Side-chain requirements of a helical minibinder against Cas2

A single tryptophan, close to the amino terminus, marked the binding site on the CRISPR-associated endoribonuclease Cas2 from Thermoplasmatales. Beside it lay a largely nonpolar face of beta strands and a charged loop. All structures and binding outcomes described here were computed, and none was measured.

The target sequence was: MWIVLTYDINEKRVNSIRKICALYLIRVQNSVFLGEIGWANLRILRDKLKDKIIESEDSIQFFILRDEKLVRRIKLGVSYEFSNII

The starting minibinder, of 93 residues, was: SSKEAKKILKKLKKMLKKLKKAEKIFKKLPKLPKQKKERKLVKKIIKKAFDLAEDIKELLKEGDSELAKLFLKVFKILLNAVIDQVKKLKKNQ

Structure prediction before any mutation:
């Protein structure tokens, strides 16, 4: 399966997060990794990242791109999000 | 709502223009052997982005604007990745 990983990480920890992500994925932007990964390795990646983040300060989002036209969102930590109220 | 669907579709059409432009630039770049892995990645991202655009259109037809909005967020990420990677390929010859 293909995933897109985005993150917003405190500068003190961001290099550690990038090193972990680079073991499984390819960095394509300052805060974006993507690539093909299996479920077992995705679980390992998630657990390694979970051990390194501070959930009150950091956020990581995984977007899972299945061949079935289905996107799933996995979120670690707290993210600052805007809602558009129309 | 119909208003939200029109807004999403308008944003998608605008970004699709950018994606098609980036693809055109990518296809004109010299195929340097040392860049083979990077070109393969860009080609795959472009394909995924076009496939996702079709999924967004289908979701909008089905009235699922909320899921279409999530897919549009991912499409934007893929588009920006294509643009940046094409710039890198162009810079590195």
């Amino acid at each position: 399966m293909w995933i897109v990983l985005t993150y917003d990480i405190n500068e003190k920890r961001v290099n550690s997060i990038r090193k972990i992500c680079a073991l499984y994925l390819i960095r394509v932007q300052n805060s974006v990794f993507l690539g093909e990964i299996g479920w077992a390795n995705l679980r390992i990646l998630r657990d390694k990242l979970k051990d390194k983040i501070i959930e009150s300060e950091d956020s990581i989002q995984f977007f899972i791109l299945r061949d079935e036209k289905l996107v799933r969102r996995i979120k670690l930590g707290v993210s600052y999000e805007f809602s558009n109220i129309i | 709502s119909s208003k939200e669907a029109k807004k999403i579709l308008k944003k998608l059409k605008k970004m699709l223009k950018k994606l098609k432009k980036a693809e055109k630039i990518f296809k004109k770049l010299p195929k340097l052997p040392k860049q083979k892995k990077e070109r393969k990645l860009v080609k795959k991202i472009i394909k995924k982005a076009f496939d996702l655009a079709e999924d967004i259109k289908e979701l909008l037809k089905e009235g699922d604007s909320e899921l279409a909005k999530l897919f549009l967020k991912v499409f934007k990420i893929l588009l920006n990745a294509v643009i940046d990677q094409v710039k890198k390929l162009k810079k590195n010859q």

Its second and third helices lay against the site. In each round a script mutated the best binder so far, termed the reference. Mutated positions always belong to the binder.

Round 1 changed Glu54 to Gly, Phe71 to Ser and Lys73 to Glu. Glu54 had no lasting contact, Phe71 rested on target Leu70 and Val71, and Lys73 sat near the like charge of target Arg73. Against the starting design, the mutations raised predicted affinity and were carried forward. Glu73 formed a salt bridge with that arginine and packed on target Phe63, while Ser71 only grazed target Val71. Turning repulsion into attraction was the likeliest benefit, although it was not tested alone.

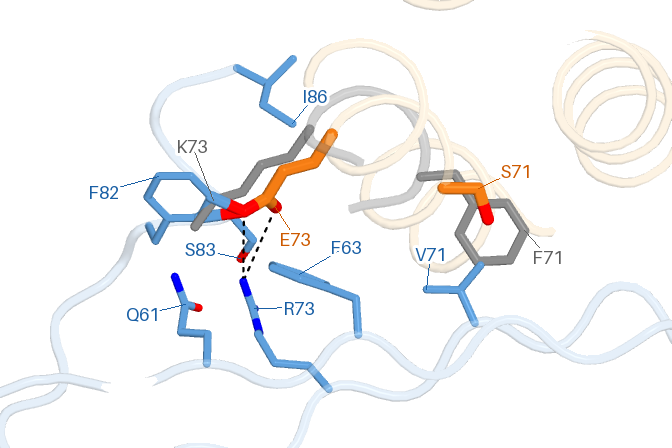
Lys73 to Glu and Phe71 to Ser near target Phe63, Val71 and Arg73, with old side chains gray, new ones orange and target residues blue. Dashes in these pictures mark polar contacts in a single prediction; the text goes by what most predictions agree on, which may be fewer bonds.

Round 2 changed Lys48 to Arg, Glu62 to Met and Asp84 to Tyr. The old residues made salt bridges with target Asp67 and Lys69 and a hydrogen bond to target Gln29, respectively. In predicted binding, the advantage went to the reference. Arg48 kept the lysine's contact with target Trp2, and Tyr84 lay on target Val28 and Gln29, but all three polar interactions disappeared, which probably outweighed the added packing.

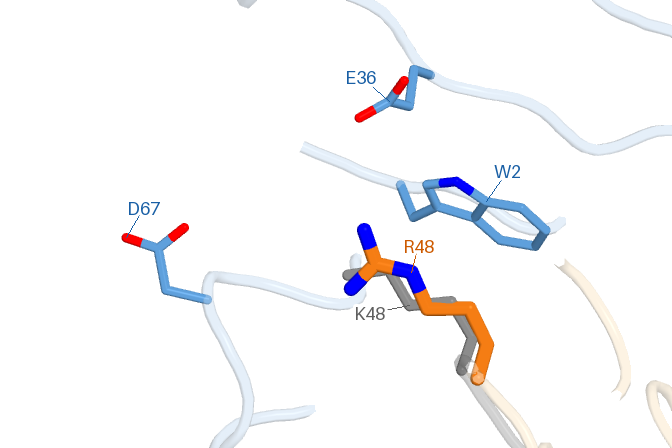
Lys48 to Arg beside target Trp2, Glu36 and Asp67.

Round 3 changed Lys44, which lay on target Trp2, to Met, and Leu67, which brushed target Lys69, Leu70 and Val71, to Gln. Predicted affinity improved greatly, and this variant became the reference. Met44 stayed on the tryptophan, while Gln67 packed on target Leu70 and hydrogen-bonded to the backbone of target Val71. An uncharged cover for the indole ring and a polar partner for the strand backbone could each have contributed.

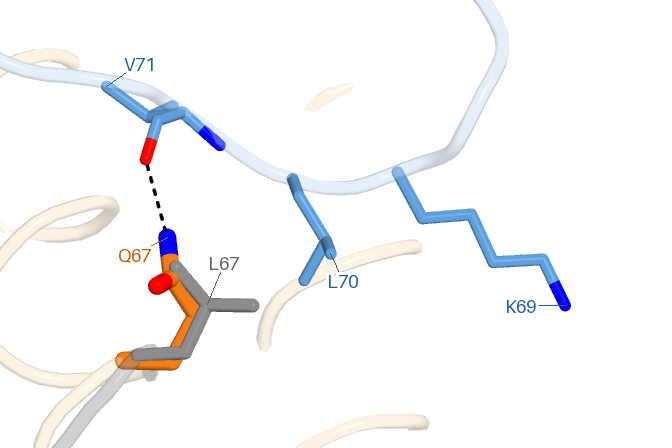
Leu67 to Gln beside target Lys69, Leu70 and Val71.

Round 4 changed Leu41 to Ser, Leu70 to Gln and Ala81 to His. Leu41 touched target Ile26, Leu70 spanned target Phe63, Val71 and Arg73, and Ala81 faced target Val28. The mutations probably left the binder holding the target far less tightly. The pose shifted, Ser41 left the isoleucine, Gln70 kept only the phenylalanine, and binder Glu73 lost its salt bridge. His81 reached target Leu34, but making three nonpolar contact residues polar apparently unsettled the interface.

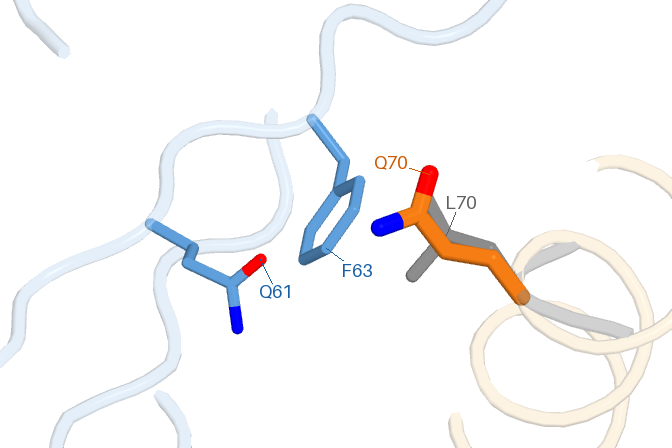
Leu70 to Gln near target Gln61 and Phe63, with the old binder laid onto the new pose.

Round 5 changed Leu52 to Ala, Gln67 to Met and Asp84 to Ser. Leu52 grazed target Val71, Gln67 bonded to that valine's backbone, and Asp84 bonded to target Gln29. The combination was predicted to disfavor complex formation strongly. Ala52 lost touch with the target, and Met67 and Ser84 kept contact without their hydrogen bonds. Losing both bonds together may have been the main cost.

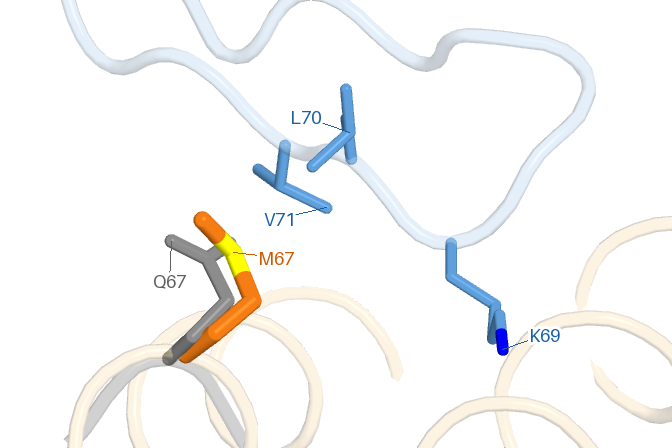
Gln67 to Met beside target Lys69, Leu70 and Val71.

Round 6 changed Lys48 to Arg, Leu70 to Glu and Leu78 to Phe. Lys48 and Leu78 both touched target Trp2, and Leu70 lay across target Phe63, Val71 and Arg73. Relative to the reference, predicted affinity fell sharply. Arg48 remained on the tryptophan and Phe78 added target Val4, Leu34 and Leu65, but Glu70 held no lasting contact. A carboxylate was presumably ill suited to the largely nonpolar patch that leucine had covered.

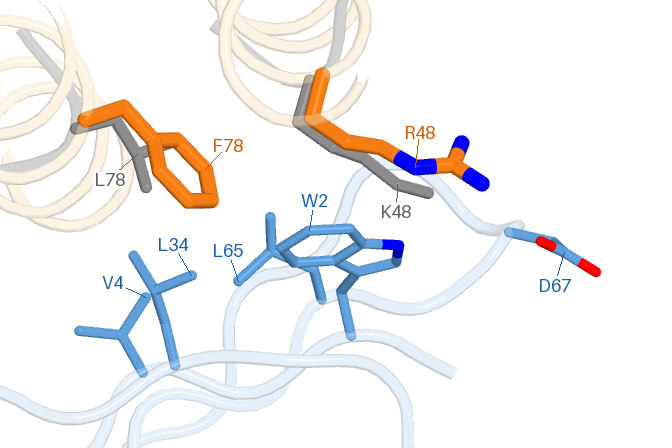
Leu78 to Phe and Lys48 to Arg near target Trp2, Val4, Leu34 and Leu65.

Round 7 changed Lys48, on target Trp2, to Val, and the binder's Lys69, which had no regular partner, to Gln. The computed comparison favored the reference. Val48 still touched the tryptophan and Gln69 stayed clear of the target, while binder Val74 lost target Val71. These contacts explained little, though valine is shorter than lysine and less comfortable in a helix.

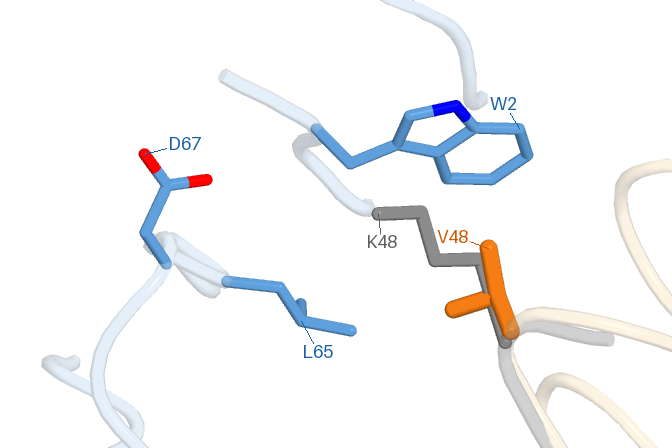
Lys48 to Val near target Trp2, Leu65 and Asp67.

Round 8 changed Asp55, which rested on target Lys69, to Glu, and Leu78, which rested on target Trp2, to Ala. Modelled affinity was diminished. Glu55 only skimmed the lysine, and Ala78 no longer reached the target. Shortening the leucine plausibly left a gap beside the indole ring.

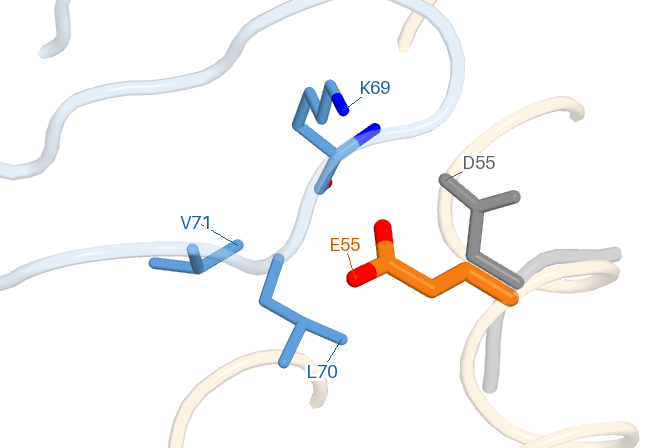
Asp55 to Glu near target Lys69, Leu70 and Val71.

Round 9 changed Ile45 to Met, Leu52 to Val and Leu70 to Glu. Ile45 touched target Trp2 and Leu34, Leu52 grazed target Val71, and Leu70 covered the patch around target Phe63. The variant was expected to bind less tightly. Met45 exchanged the tryptophan for target Val28, Val52 remained marginal, and Glu70 merely brushed target Arg73. As in round 6, lost nonpolar packing at binder position 70 was a likely cause.

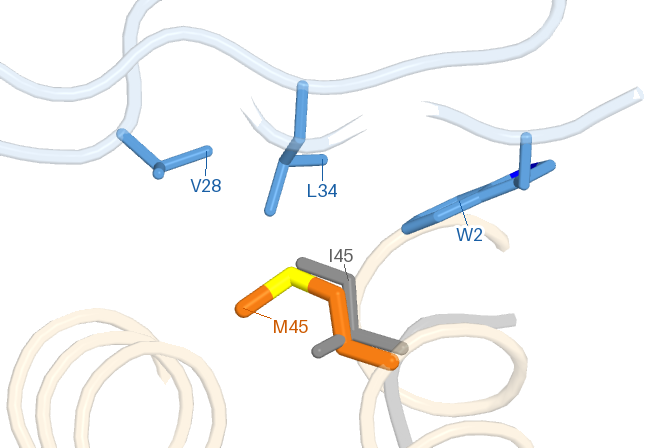
Ile45 to Met among target Trp2, Val28 and Leu34.

Round 10 changed Leu59 to Phe, Ser71 to Gly and Val74 to Ala. Leu59 and Ser71 made only glancing contacts, whereas Val74 packed on target Phe63, Leu65 and Val71. By prediction, these mutations disfavored the complex. Phe59 settled on target Lys69, but Ala74 retained only the phenylalanine. Thinner packing on the strands may have been responsible, and glycine could also have loosened the helix.

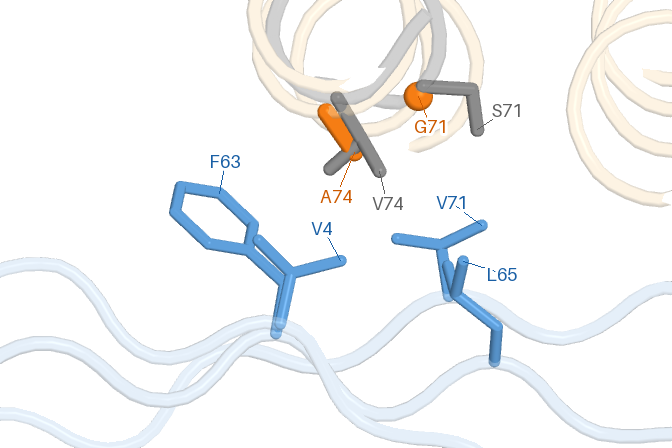
Val74 to Ala and Ser71 to Gly facing target Val4, Phe63, Leu65 and Val71.

Round 11 changed Asp55 to Lys, Gln67 to Asn and Ile77 to Trp. The old residues touched, in turn, target Lys69, target Leu70 and the Val71 backbone, and target Val32 and Phe63. Predicted affinity stayed near baseline, and the reference was kept. Asn67 lacked the glutamine's hydrogen bond, but Lys55 bonded to the backbone of target Arg66 and Asp67, and Trp77 lay on target Thr6 and Val32. Gains and losses may have cancelled.

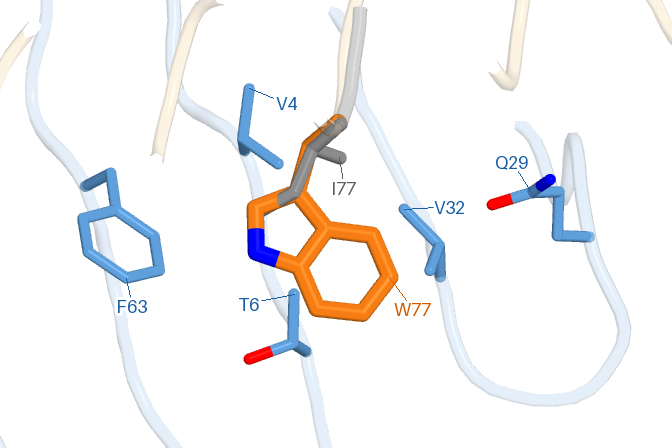
Ile77 to Trp near target Thr6, Val32 and Phe63.

Round 12 changed Leu41 to Ile, Ile45 to Pro and Lys48 to Leu. Leu41 touched target Ile26, the other two touched target Trp2, and Ile45 also met target Leu34. The computed comparison was essentially a tie, so the reference stood. Ile41 added target Val28, Pro45 kept only the leucine, and Leu48 spread over target Trp2, Leu34 and Leu65. This wider packing perhaps offset the strain of proline in a helix, and suggested that position 48 could do without a charge.

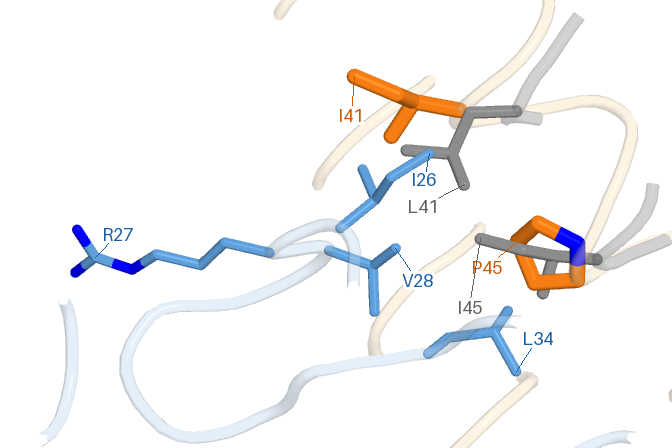
Leu41 to Ile and Ile45 to Pro near target Ile26, Val28 and Leu34, with the old binder laid onto the new pose.

Round 13 changed Ser2, which lay off the interface, to Lys, and Glu58, which paired with target Lys69, to Asp. Predicted affinity was retained, and the reference was unchanged. Lys2 found no partner, and Asp58 preserved the salt bridge, so either acid seemed able to reach the flexible lysine.

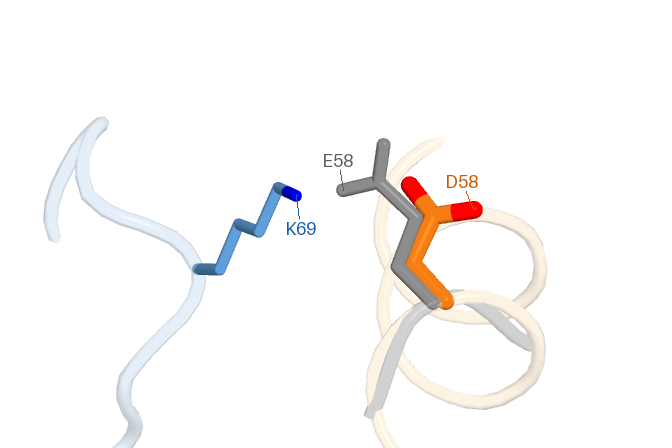
Glu58 to Asp beside target Lys69.

Round 14 changed Asp55 to Glu, Ser71 to Met and Ala81 to Asn. These residues had touched target Lys69, Val71 (lightly) and Val28, respectively. The binder was probably left gripping much less tightly. Glu55 stayed on the lysine, Met71 met target Lys69 and Leu70, and Asn81 bonded to the target Val28 backbone. However, binder Gln67 lost its hydrogen bond and binder Val74 lost target Leu65 and Val71, suggesting that the larger residues at 71 and 81 held the third helix off the strands.

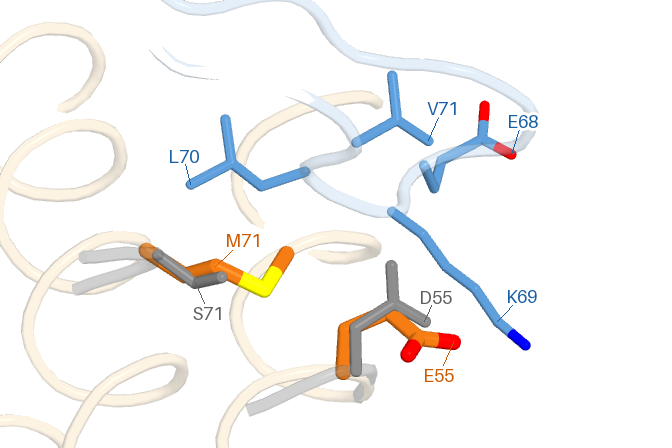
Ser71 to Met and Asp55 to Glu near target Glu68, Lys69, Leu70 and Val71.

Round 15 changed Asp55 to Trp, Gln67 to Tyr and Gln85 to Tyr. Asp55 lay on target Lys69, and the glutamines bonded to the backbone at target Val71 and Val28. The set was predicted to hinder complex formation. The aromatic rings packed on target Lys69, Leu70 and Val28, but both hydrogen bonds vanished, as did the salt bridge of binder Glu73. Bulk appeared to be a poor substitute for these polar links.

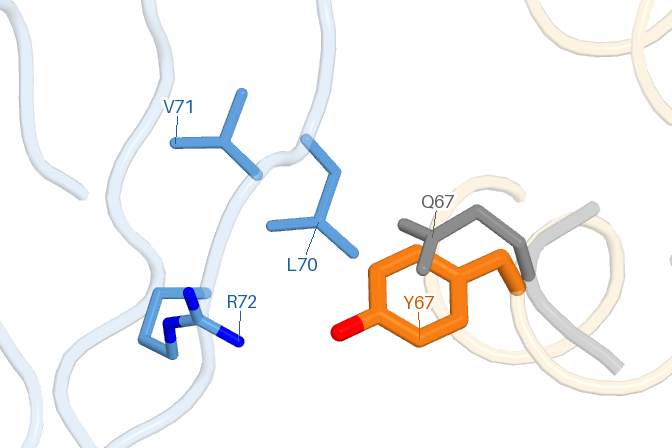
Gln67 to Tyr beside target Leu70, Val71 and Arg72.

Round 16 changed Lys48, on target Trp2, to Val, and Glu58, paired with target Lys69, to Asp. Compared with the reference, this lowered predicted affinity. Both new residues kept those contacts. Since Asp58 had been tolerated in round 13, the valine was the probable liability, for reasons the contacts did not reveal.

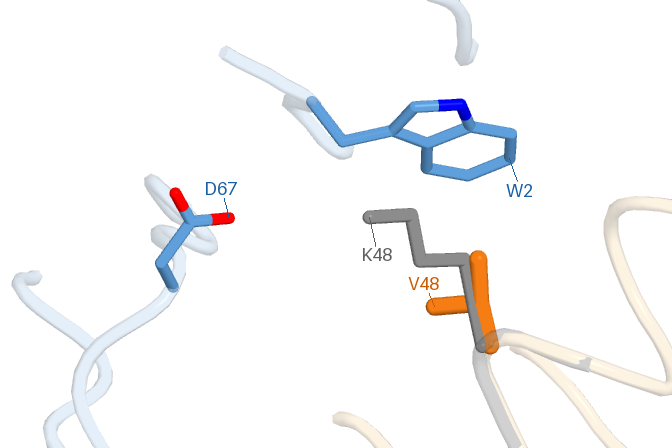
Lys48 to Val near target Trp2 and Asp67.

Round 17 changed Lys11 to Ile, Asp55 to Ala and Gln85 to Asn. Lys11 lay away from the target, Asp55 touched target Lys69, and Gln85 bonded to the target Val28 backbone. The predicted advantage went to the variant, which became the reference. Ile11 made no contact, Asn85 kept the bond, and Ala55 packed on target Glu68 as well as Lys69. A small neutral residue may have let this acidic stretch of loop approach, even though binder Asp51 now lay near the like charge of target Glu68. No mutation was isolated.

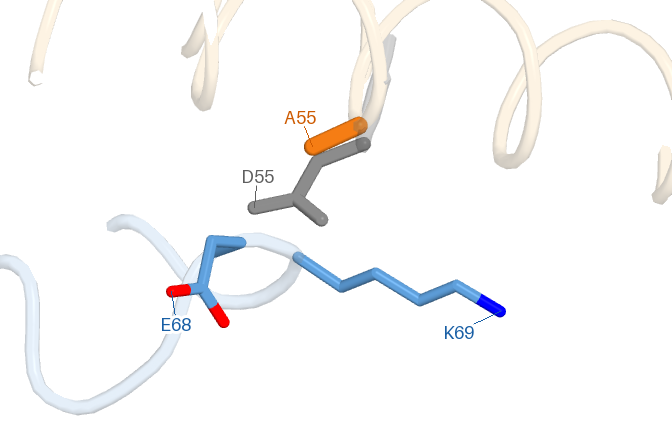
Asp55 to Ala beside target Glu68 and Lys69.

Round 18 changed Ser2 to Lys, Lys48 to Val and Glu58 to Asp. Ser2 had no partner, Lys48 lay on target Trp2, and Glu58 now packed on target Lys69. Computed affinity was greatly diminished. Val48 still met the tryptophan, but Asp58 only grazed the lysine, binder Glu62 lost its salt bridge to it, and binder Ala55 left target Glu68. The other two mutations had been neutral together on the earlier reference, which again implicated valine.

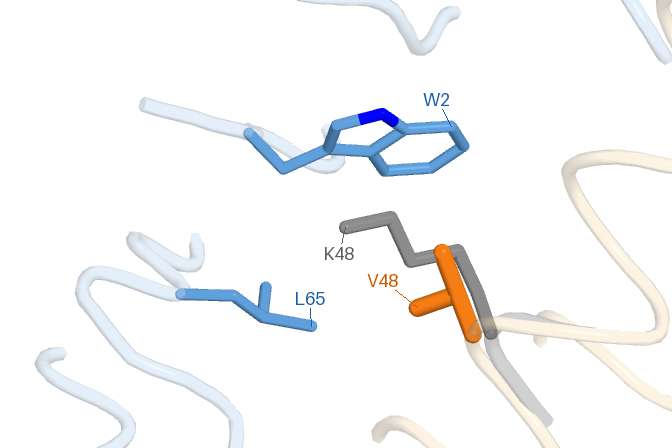
Lys48 to Val near target Trp2 and Leu65.

Round 19 changed Glu73 to Leu and Ala81 to Leu. Glu73 paired with target Arg73 and touched target Phe63, while Ala81 sat against target Val28 and Gln29. The variant was predicted to bind far less tightly. Leu73 gathered target Phe63, Phe82 and Ile85, and Leu81 added target Val32, but the salt bridge was gone and binder Leu41 lost target Ile26 and Val28. The missing charge pair and crowding at position 81 were both plausible causes.

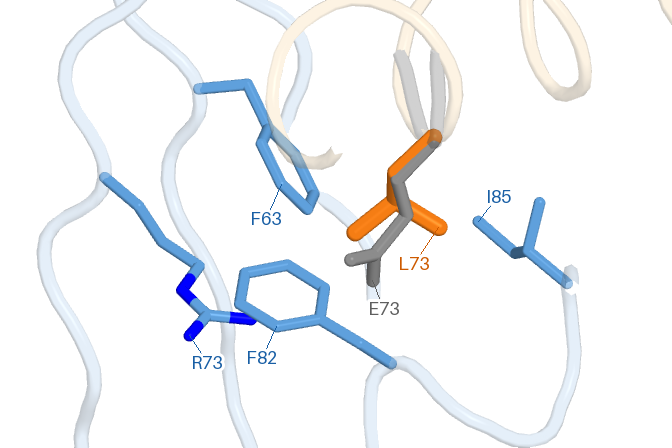
Glu73 to Leu near target Phe63, Arg73, Phe82 and Ile85, with the old binder laid onto the new pose.

The best design was that of round 17, which also carried the mutations of rounds 1 and 3. It had a confidently modelled interface and far better predicted binding than the start.

Its sequence was: SSKEAKKILKILKKMLKKLKKAEKIFKKLPKLPKQKKERKLVKMIIKKAFDLAGAIKELLKEGDSEQAKLSLEVFKILLNAVIDNVKKLKKNQ

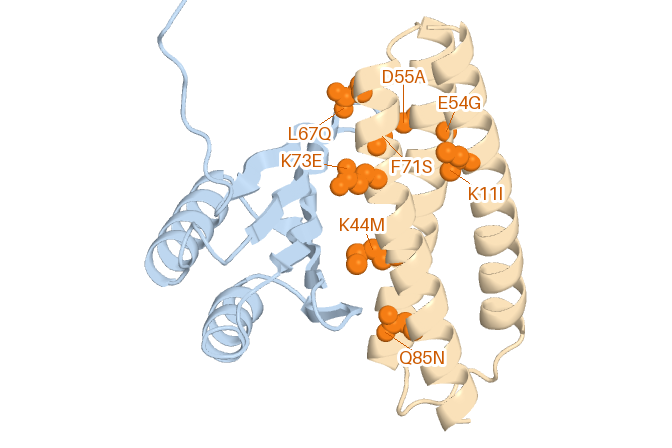
The final complex, with the target pale blue, the binder pale orange and side chains differing from the start as orange spheres.

Although mutations were always tested in groups, the predictions favored a nonpolar center held by a few polar links. Binder Leu70, Val74 and Ile77 covered the strands around target Phe63, and binder Leu41 and Ile45 covered target Ile26, Val28 and Leu34. Target Trp2 was best served by long or medium side chains, namely binder Met44, Lys48 and Leu78. At the margins, the favored binder residues were Glu73 opposite target Arg73, Glu62 and an acid at 58 near target Lys69, and amides at 67 and 85 bonding to the target backbone. Small residues appeared to suit binder positions 55, 71 and 81.

The predictions argued against valine at binder position 48, a polar or charged residue at 70, truncation at 74 or 78, and anything larger than alanine at 81. Extra packing repeatedly failed to raise predicted affinity when it came at the expense of salt bridges or hydrogen bonds.